Target, a VapC family toxin of a type II toxin-antitoxin system from Verrucomicrobiota: MALPIPMNYLLDSCALLWLTDNPRRLSEPARRAVSEPAAAVHVSAVSAWELGIKVARKKLRLPRPVSEWFAEVCRRYALSELPVTGTLAAKSTELPQLHSDPFDRLLVASALEFGLTVITPDSHLSKYPNLKTLW

Starting binder, a nanobody: QVQLVESGGGLVQAGGSLRLSCTASGRTSSIYKMAWFRQAPGKEREFLATVFVGSDFTYYMDSVKGRFTISRDKGKNTVYLQMDSLKPEDTAVYYCTAGSRGGRYRVYWGQGTQVTVSS

The predicted pose of the binder on its target:
């Protein structure tokens, strides 16, 4: 039996955190997207970095060190990790100057490079040309 | 390779209940979520509910929310669908599915079990 082509999503850091901490904080469309059997859900290495900074600054607590937590949630929810390459980082600087947060710019660059729909509560991301978002 | 076997289907009167079971065998360690679908005659397959293997996260489509409950026996690689307040519209073949990531993403399907709800 031929396998279906999976739907391709990329979680932002907030959606990743809510998926693991309290999924009811996700919007109904976001919850459905991660639950569909054929959905492929990605997470960027940039989210581990962003959340790790918040933990180091005491602005977020996780049940274990961030590197262990990130590996575990990727395994538990079958999340596909996207690395941040030098080429991708450079492309993020070429995006329109719609906002300044480098974590968001890296996430957007990743989504555009791989044709992913970003699951995000941040309506500002939808302003990027050719970027699909879902919330 | 993962094999899924559903059981528990049958004939029930409207308002009644049934509990479906689906047991996974084979290379089950790579299963990360299990779900239920159904297909009524002449209709497309309908997604109903999902449970993740590694957490308590569940999701239900509105058509069954509040009437159906998905659950799992962690020790037996078995997922259940408790169906309460059954209606004739719930008559369908019910399918179990499993998402697996043992190197590449795959979705496995059971053969289905018939549920018939009589008025």
């Amino acid at each position: 039996m031929a396998l279906p082509i999976p739907m391709n999503y990329l979680l932002d850091s907030c959606a990743l955190l809510w998926l693991t901490d309290n999924p009811r904080r996700l919007s109904e469309p976001a919850r459905r997207a991660v639950s569909e059997p054929a959905a492929a859900v990605h997470v960027s290495a940039v989210s581990a970095w962003e959340l790790g900074i918040k933990v180091a600054r005491k602005k977020l607590r996780l049940p274990r060190p961030v590197s262990e937590w990130f590996a575990e949630v990727c395994r538990r929810y079958a999340l596909s990790e996207l690395p941040v390459t030098g080429t991708l980082a450079a492309k993020s600087t070429e995006l329109p100057q719609l906002h300044s947060d480098p974590f968001d710019r890296l996430l957007v660059a990743s989504a555009l490079e791989f044709g992913l729909t970003v699951i995000t509560p941040d309506s500002h991301l939808s302003k990027y040309p050719n970027l699909k978002t879902l919330w | 390779q993962v094999q899924l076997v559903e059981s528990g289907g049958g004939l029930v009167q409207a308002g009644g209940s049934l509990r479906l079971s689906c047991t996974a065998s084979g290379r089950t360690s790579s299963i990360y979520k299990m779900a239920w679908f159904r297909q009524a005659p002449g209709k497309e397959r309908e997604f109903l509910a999902t449970v993740f293997v590694g957490s308590d996260f569940t999701y239900y489509m509105d058509s069954v929310k509040g009437r159906f409950t998905i659950s799992r026996d962690k020790g037996k690689n078995t997922v259940y669908l408790q169906m309460d307040s059954l209606k004739p519209e719930d008559t369908a073949v019910y399918y179990c599915t499993a998402g697996s990531r043992g190197g590449r993403y795959r979705v496995y399907w059971g053969q289905g079990t018939q549920v018939t709800v009589s008025s």

The site on the target comprised a helical surface from L19 to S35, the loop from E36 to A39, and the stretch from C74 to L79. Residues are numbered sequentially along each chain, not by an antibody scheme. All structures, and all verdicts on whether an edit helped, harmed or preserved binding, came from computation rather than experiment.

## Variant 1: G54Y

G54Y, in the binder's CDR2, increased predicted affinity. Glycine had only grazed target R76, whereas tyrosine packed against it. An aromatic ring suits arginine's long stem and flat charged end, which probably explained the gain. This became the working design.

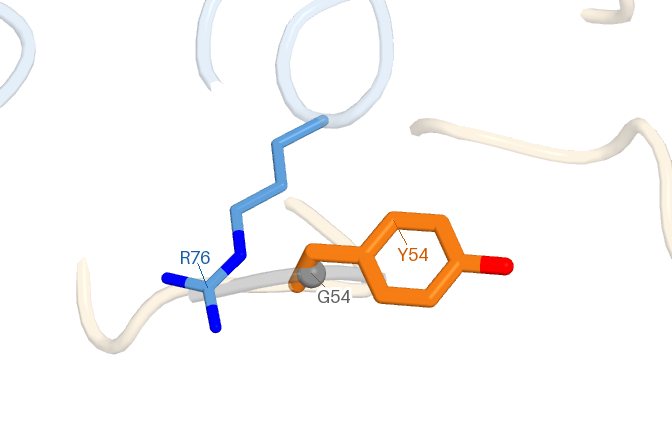
G54Y beside target R76, with the old side chain gray, the new one orange and the target blue. Only one of the repeated predictions is pictured each time, with dashes for its possible hydrogen bonds; some don't hold up in repeat predictions, and the text doesn't count them.

## Variant 2: Y105E

Y105E, in CDR3, scored above the working design and was kept. Tyrosine had hydrogen-bonded to the backbone of target P37 and rested on A38 and A39; glutamate made no lasting contact. Meanwhile, binder Y32 replaced S55 in packing on target Y77. These contacts did not explain the improvement.

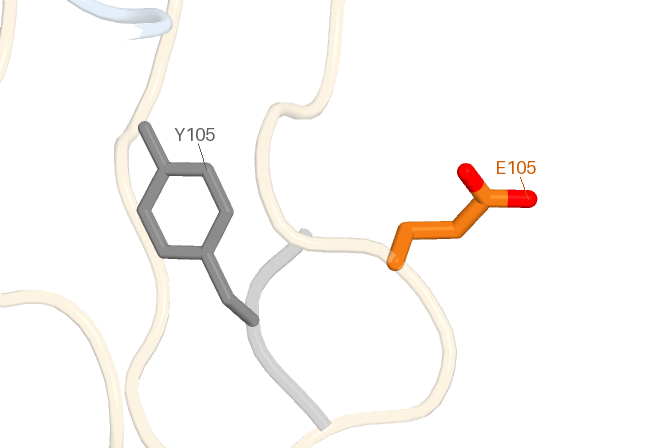
Y105E, with the old binder laid onto the new pose and no target residue near enough to draw.

## Variant 3: F57I

F57I, in CDR2, ranked far lower and yielded no reliable model of the complex. Phenylalanine had lain against target L19, P23, R31 and V34. Isoleucine is also hydrophobic, but was probably too short to cover this broad patch.

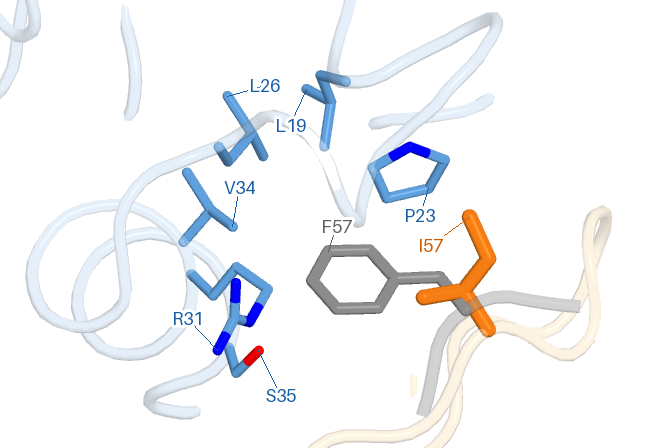
F57I laid onto the earlier pose, near target L19, P23, R31 and V34.

## Variant 4: T50I

T50I, also in CDR2, was predicted to impair binding severely, and the binder could not be placed with confidence. Threonine had packed on target S35 and hydrogen-bonded to its backbone. Isoleucine adds bulk and lacks the hydroxyl, and either could have mattered.

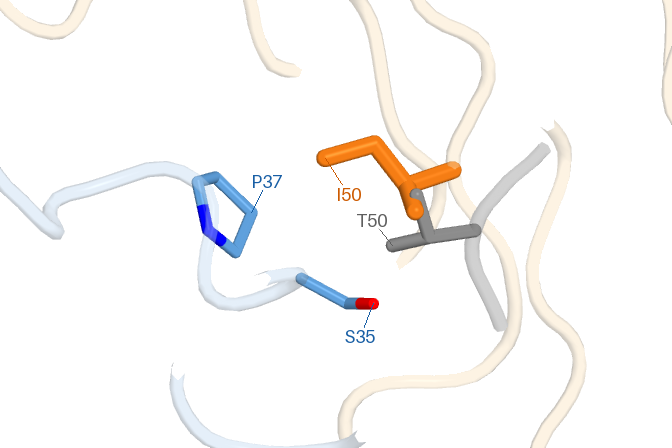
T50I beside target S35 and P37.

## Variant 5: Y32S

With Y32S, in CDR1, predicted affinity increased, and the edit joined the working design. Tyrosine had touched target Y77 and A78; serine touched only A78, and the binder shifted.

Binder F52, Y54 and S55 gained packing on target A78, R75 and R76, respectively. Binder K33 lost its packing on target P37, as did F57 on R31 and V34. Removing the ring may have let CDR2 settle against target residues 75 to 78.

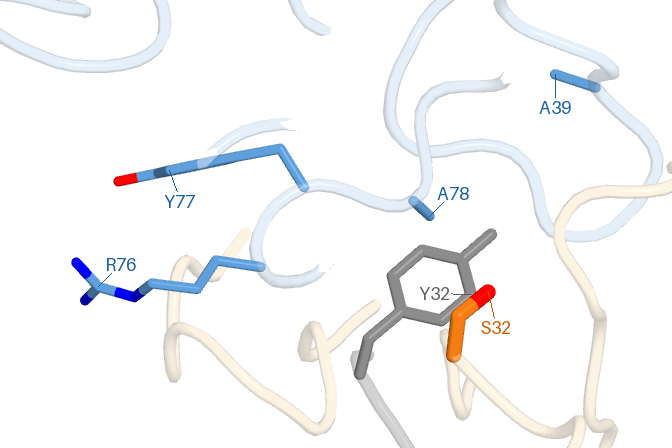
Y32S near target R76, Y77 and A78.

## Variant 6: G103P

The CDR3 edit G103P scored below the working design. Glycine had brushed target A38 to A40, while proline held no stable contact. Binder E105 and V107 picked up packing, but F57 left target L19. Proline's rigidity may have distorted the loop.

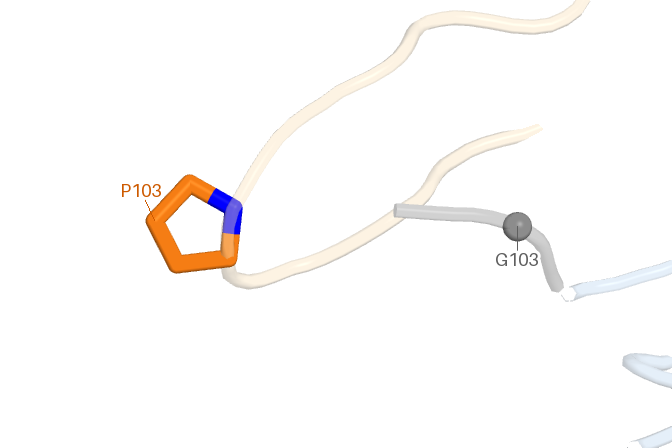
G103P, with the old binder laid onto the new pose and no target residue within drawing range.

## Variant 7: T50Y

T50Y ranked much lower, with no trustworthy pose. Tyrosine has a hydroxyl, but presumably carried it too far out to replace threonine's bond to the target S35 backbone. Together with T50I, this suggested a tight space suited to a small polar residue.

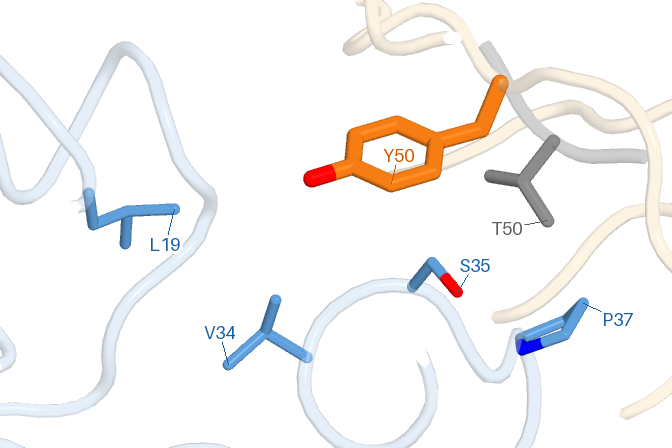
T50Y among target L19, V34, S35 and P37.

## Variant 8: Y59W

Y59W, in CDR2, left predicted affinity about unchanged and was not adopted. Like tyrosine, tryptophan hydrogen-bonded to target E28 and packed on R31, R32 and S35, though it no longer packed on E28. Either ring, with its hydrogen-bond donor, appeared to suit this charged helix.

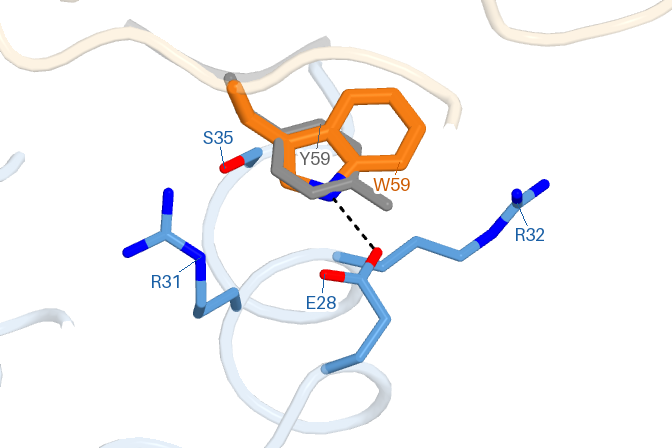
Y59W against target E28, R31, R32 and S35.

## Variant 9: F52I

The CDR2 variant F52I was predicted to bind more weakly. Phenylalanine had spanned target S35, Y77 and A78, but isoleucine reached only Y77. Binder S32, F47 and Y54 also lost contacts. The ring's breadth probably helped bridge the two sides of the site.

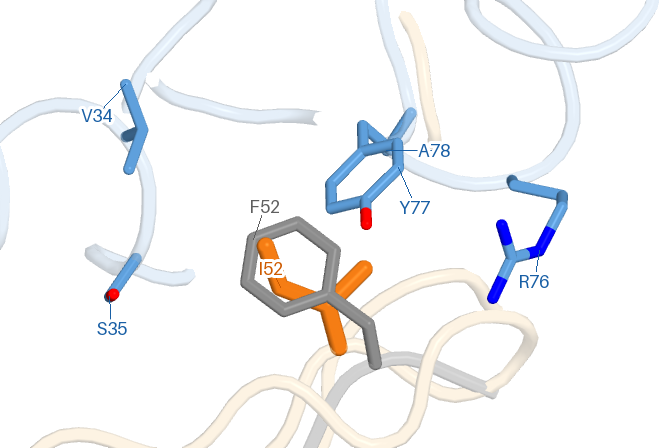
F52I near target S35, Y77 and A78.

## Variant 10: R104G

R104G, in CDR3, scored about level with the working design and was set aside. Arginine had bonded to target A38 backbone to backbone, and glycine did the same, so the side chain seemed dispensable. Binder R101 also gained a hydrogen bond to the target L79 backbone.

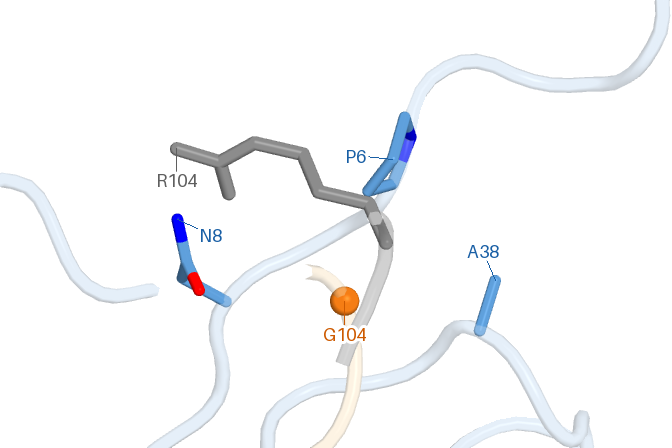
R104G near target P6, N8 and A38.

## Variant 11: Y54G

Y54G reversed the first edit and decreased predicted affinity. Tyrosine's packing on target R75 and R76 gave way to a faint touch on R76, and binder F52 lost target A78. A new backbone bond from binder S55 to R76 apparently did not compensate. The ring's predicted benefit thus held after the other edits.

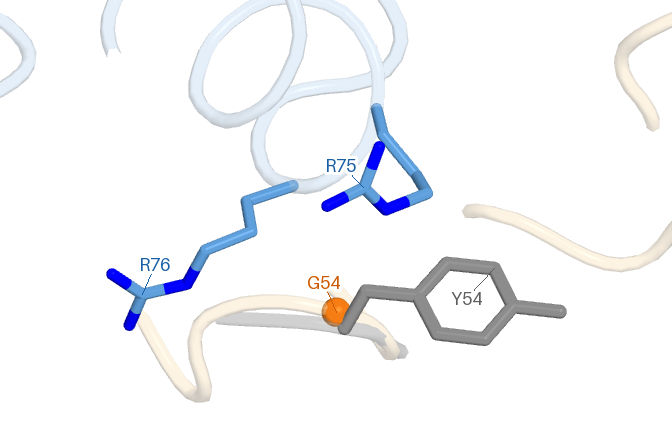
Y54G beside target R75 and R76.

## Variant 12: R104H

R104H ranked about the same as the working design and was not kept. Histidine lost the backbone bond to target A38 and formed no persistent contact, suggesting that even this bond contributed little.

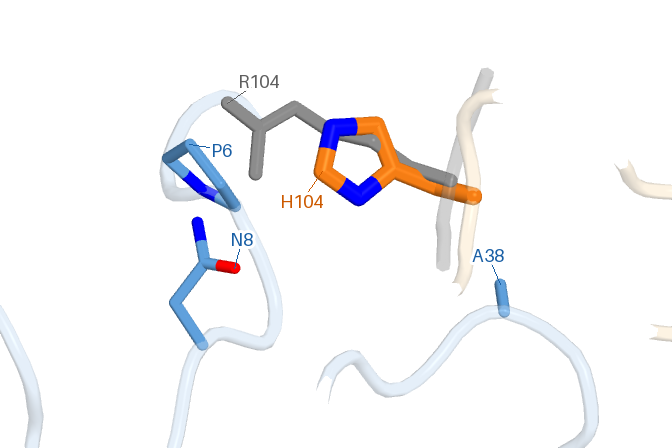
R104H near target P6, N8 and A38.

## Variant 13: K33D

Predicted affinity decreased sharply with K33D, in CDR1, and no convincing pose emerged. Lysine had hydrogen-bonded to the backbones of target V34 and E36 and packed on A78. Carbonyl oxygens at a helix end favor a positive donor; aspartate, short and negative, probably could neither reach nor satisfy them.

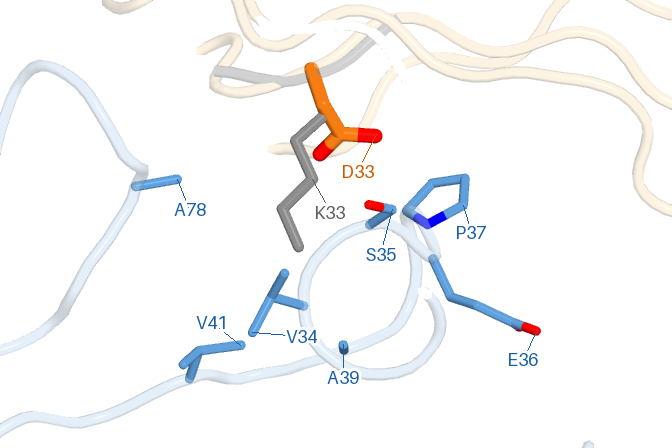
K33D laid onto the earlier pose, near target V34, E36 and A78.

## Variant 14: R101W

R101W, in CDR3, made little difference to predicted binding and was not carried forward. Arginine had bonded to the target C74 backbone and packed on A78. Tryptophan packed on target L19, V34, V41, Y77 and L79 and made hydrogen bonds to the backbone of three of them.

However, the pose shifted: binder F52 moved from target Y77 and A78 to L19 and P23, and binder S32 lost A78. Gains and losses may have cancelled.

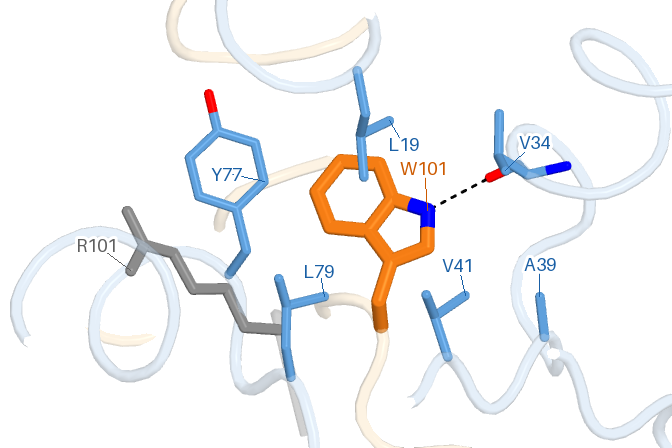
R101W near target L19, V34, V41, Y77 and L79, with the old binder laid onto the new pose.

## Variant 15: A35L

A35L, in CDR1, scored far below the working design. Both side chains packed on target P37, but with leucine, binder K33 lost its bond to target V34, and F52 lost target S35 and A78. The added bulk probably displaced these neighbors.

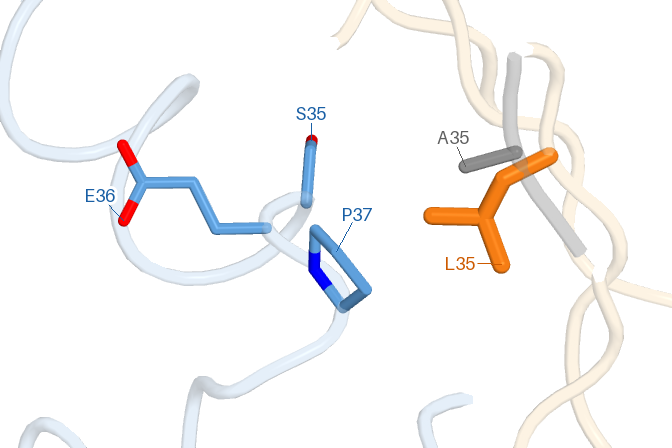
A35L beside target S35, E36 and P37.

## Variant 16: Y59G

Y59G was predicted to bind much more weakly. Tyrosine's bond to target E28 and its packing along the helix vanished, leaving glycine just skimming S35. Binder Y54 also lost target R75 and R76, hinting that the ring at 59 steadied the whole pose.

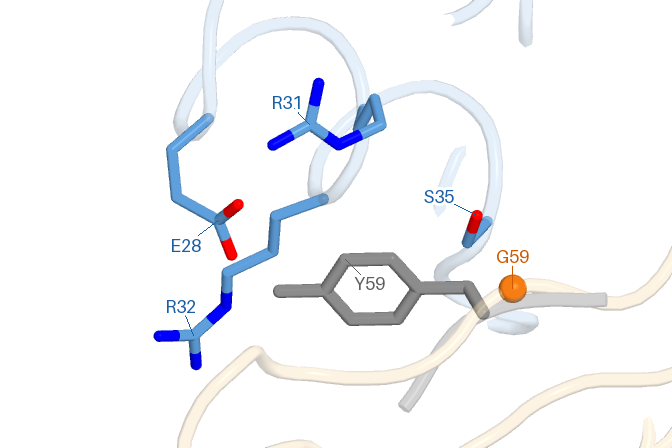
Y59G facing target E28, R31, R32 and S35.

## Variant 17: Y59A

Y59A ranked far lower and gave no dependable pose. A methyl group could hardly reach target E28 or cover R31 and R32. With glycine also costly and tryptophan tolerated, the position seemed to need a large aromatic donor.

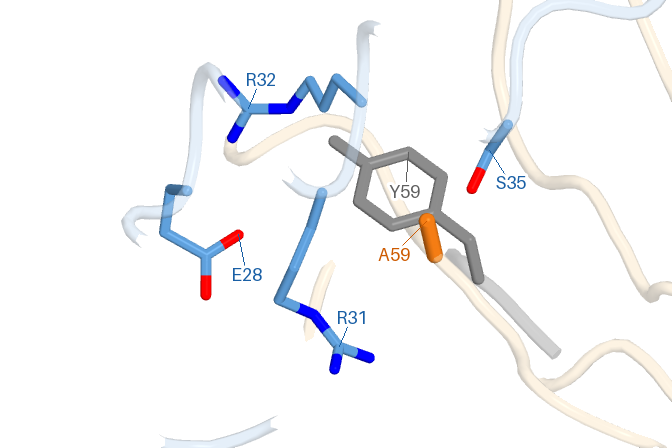
Y59A facing target E28, R31, R32 and S35.

## Variant 18: T97Y

T97Y, in CDR3, was predicted to impair binding. Threonine had scarcely met target P37; tyrosine packed on it and bonded to its backbone. Yet binder K33 traded its bond to target V34 for one to P37, and F47 and T50 lost packing on target S35. The new contacts apparently displaced more useful ones.

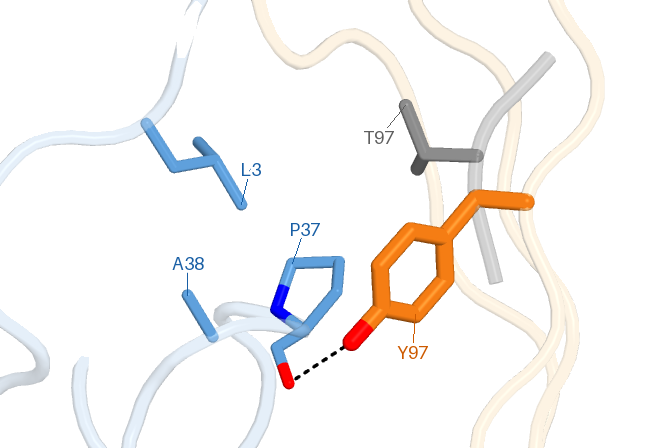
T97Y near target L3, P37 and A38.

## What the predictions favored

The best design was variant 5, carrying G54Y, Y105E and Y32S. It ranked far higher than the start and had a confidently predicted interface.

Final sequence: QVQLVESGGGLVQAGGSLRLSCTASGRTSSISKMAWFRQAPGKEREFLATVFVYSDFTYYMDSVKGRFTISRDKGKNTVYLQMDSLKPEDTAVYYCTAGSRGGRERVYWGQGTQVTVSS

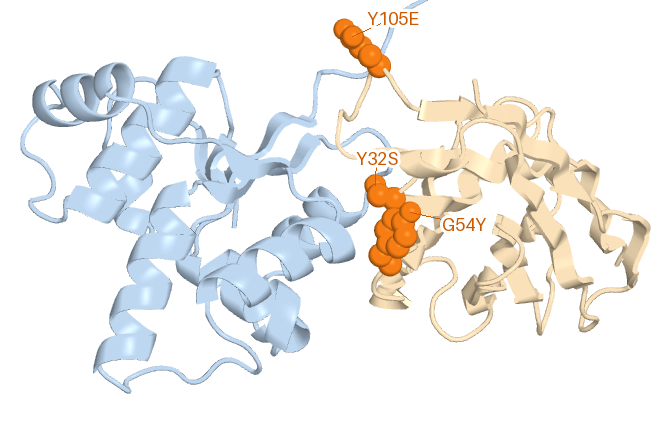
The final complex, with the target pale blue, the binder pale orange and the changed side chains as orange spheres.

The predictions favored aromatic side chains across CDR2: F57 on target L19 and P23, F52 bridging S35 with Y77 and A78, Y54 on R75 and R76, and tyrosine or tryptophan at 59 bonding to E28. They also favored binder K33 and T50, which bonded to the target backbone from V34 to E36. Small residues suited binder positions 32 and 35. In CDR3, glutamate was preferred to tyrosine at 105, while 101 and 104 tolerated the substitutions tried.

The changes to avoid were shrinking the CDR2 rings, reversing the charge at 33, placing proline at 103, and adding bulk at 35, 50 or 97, near target S35 and P37. Extra contacts brought no predicted gain when they came at the expense of these anchors.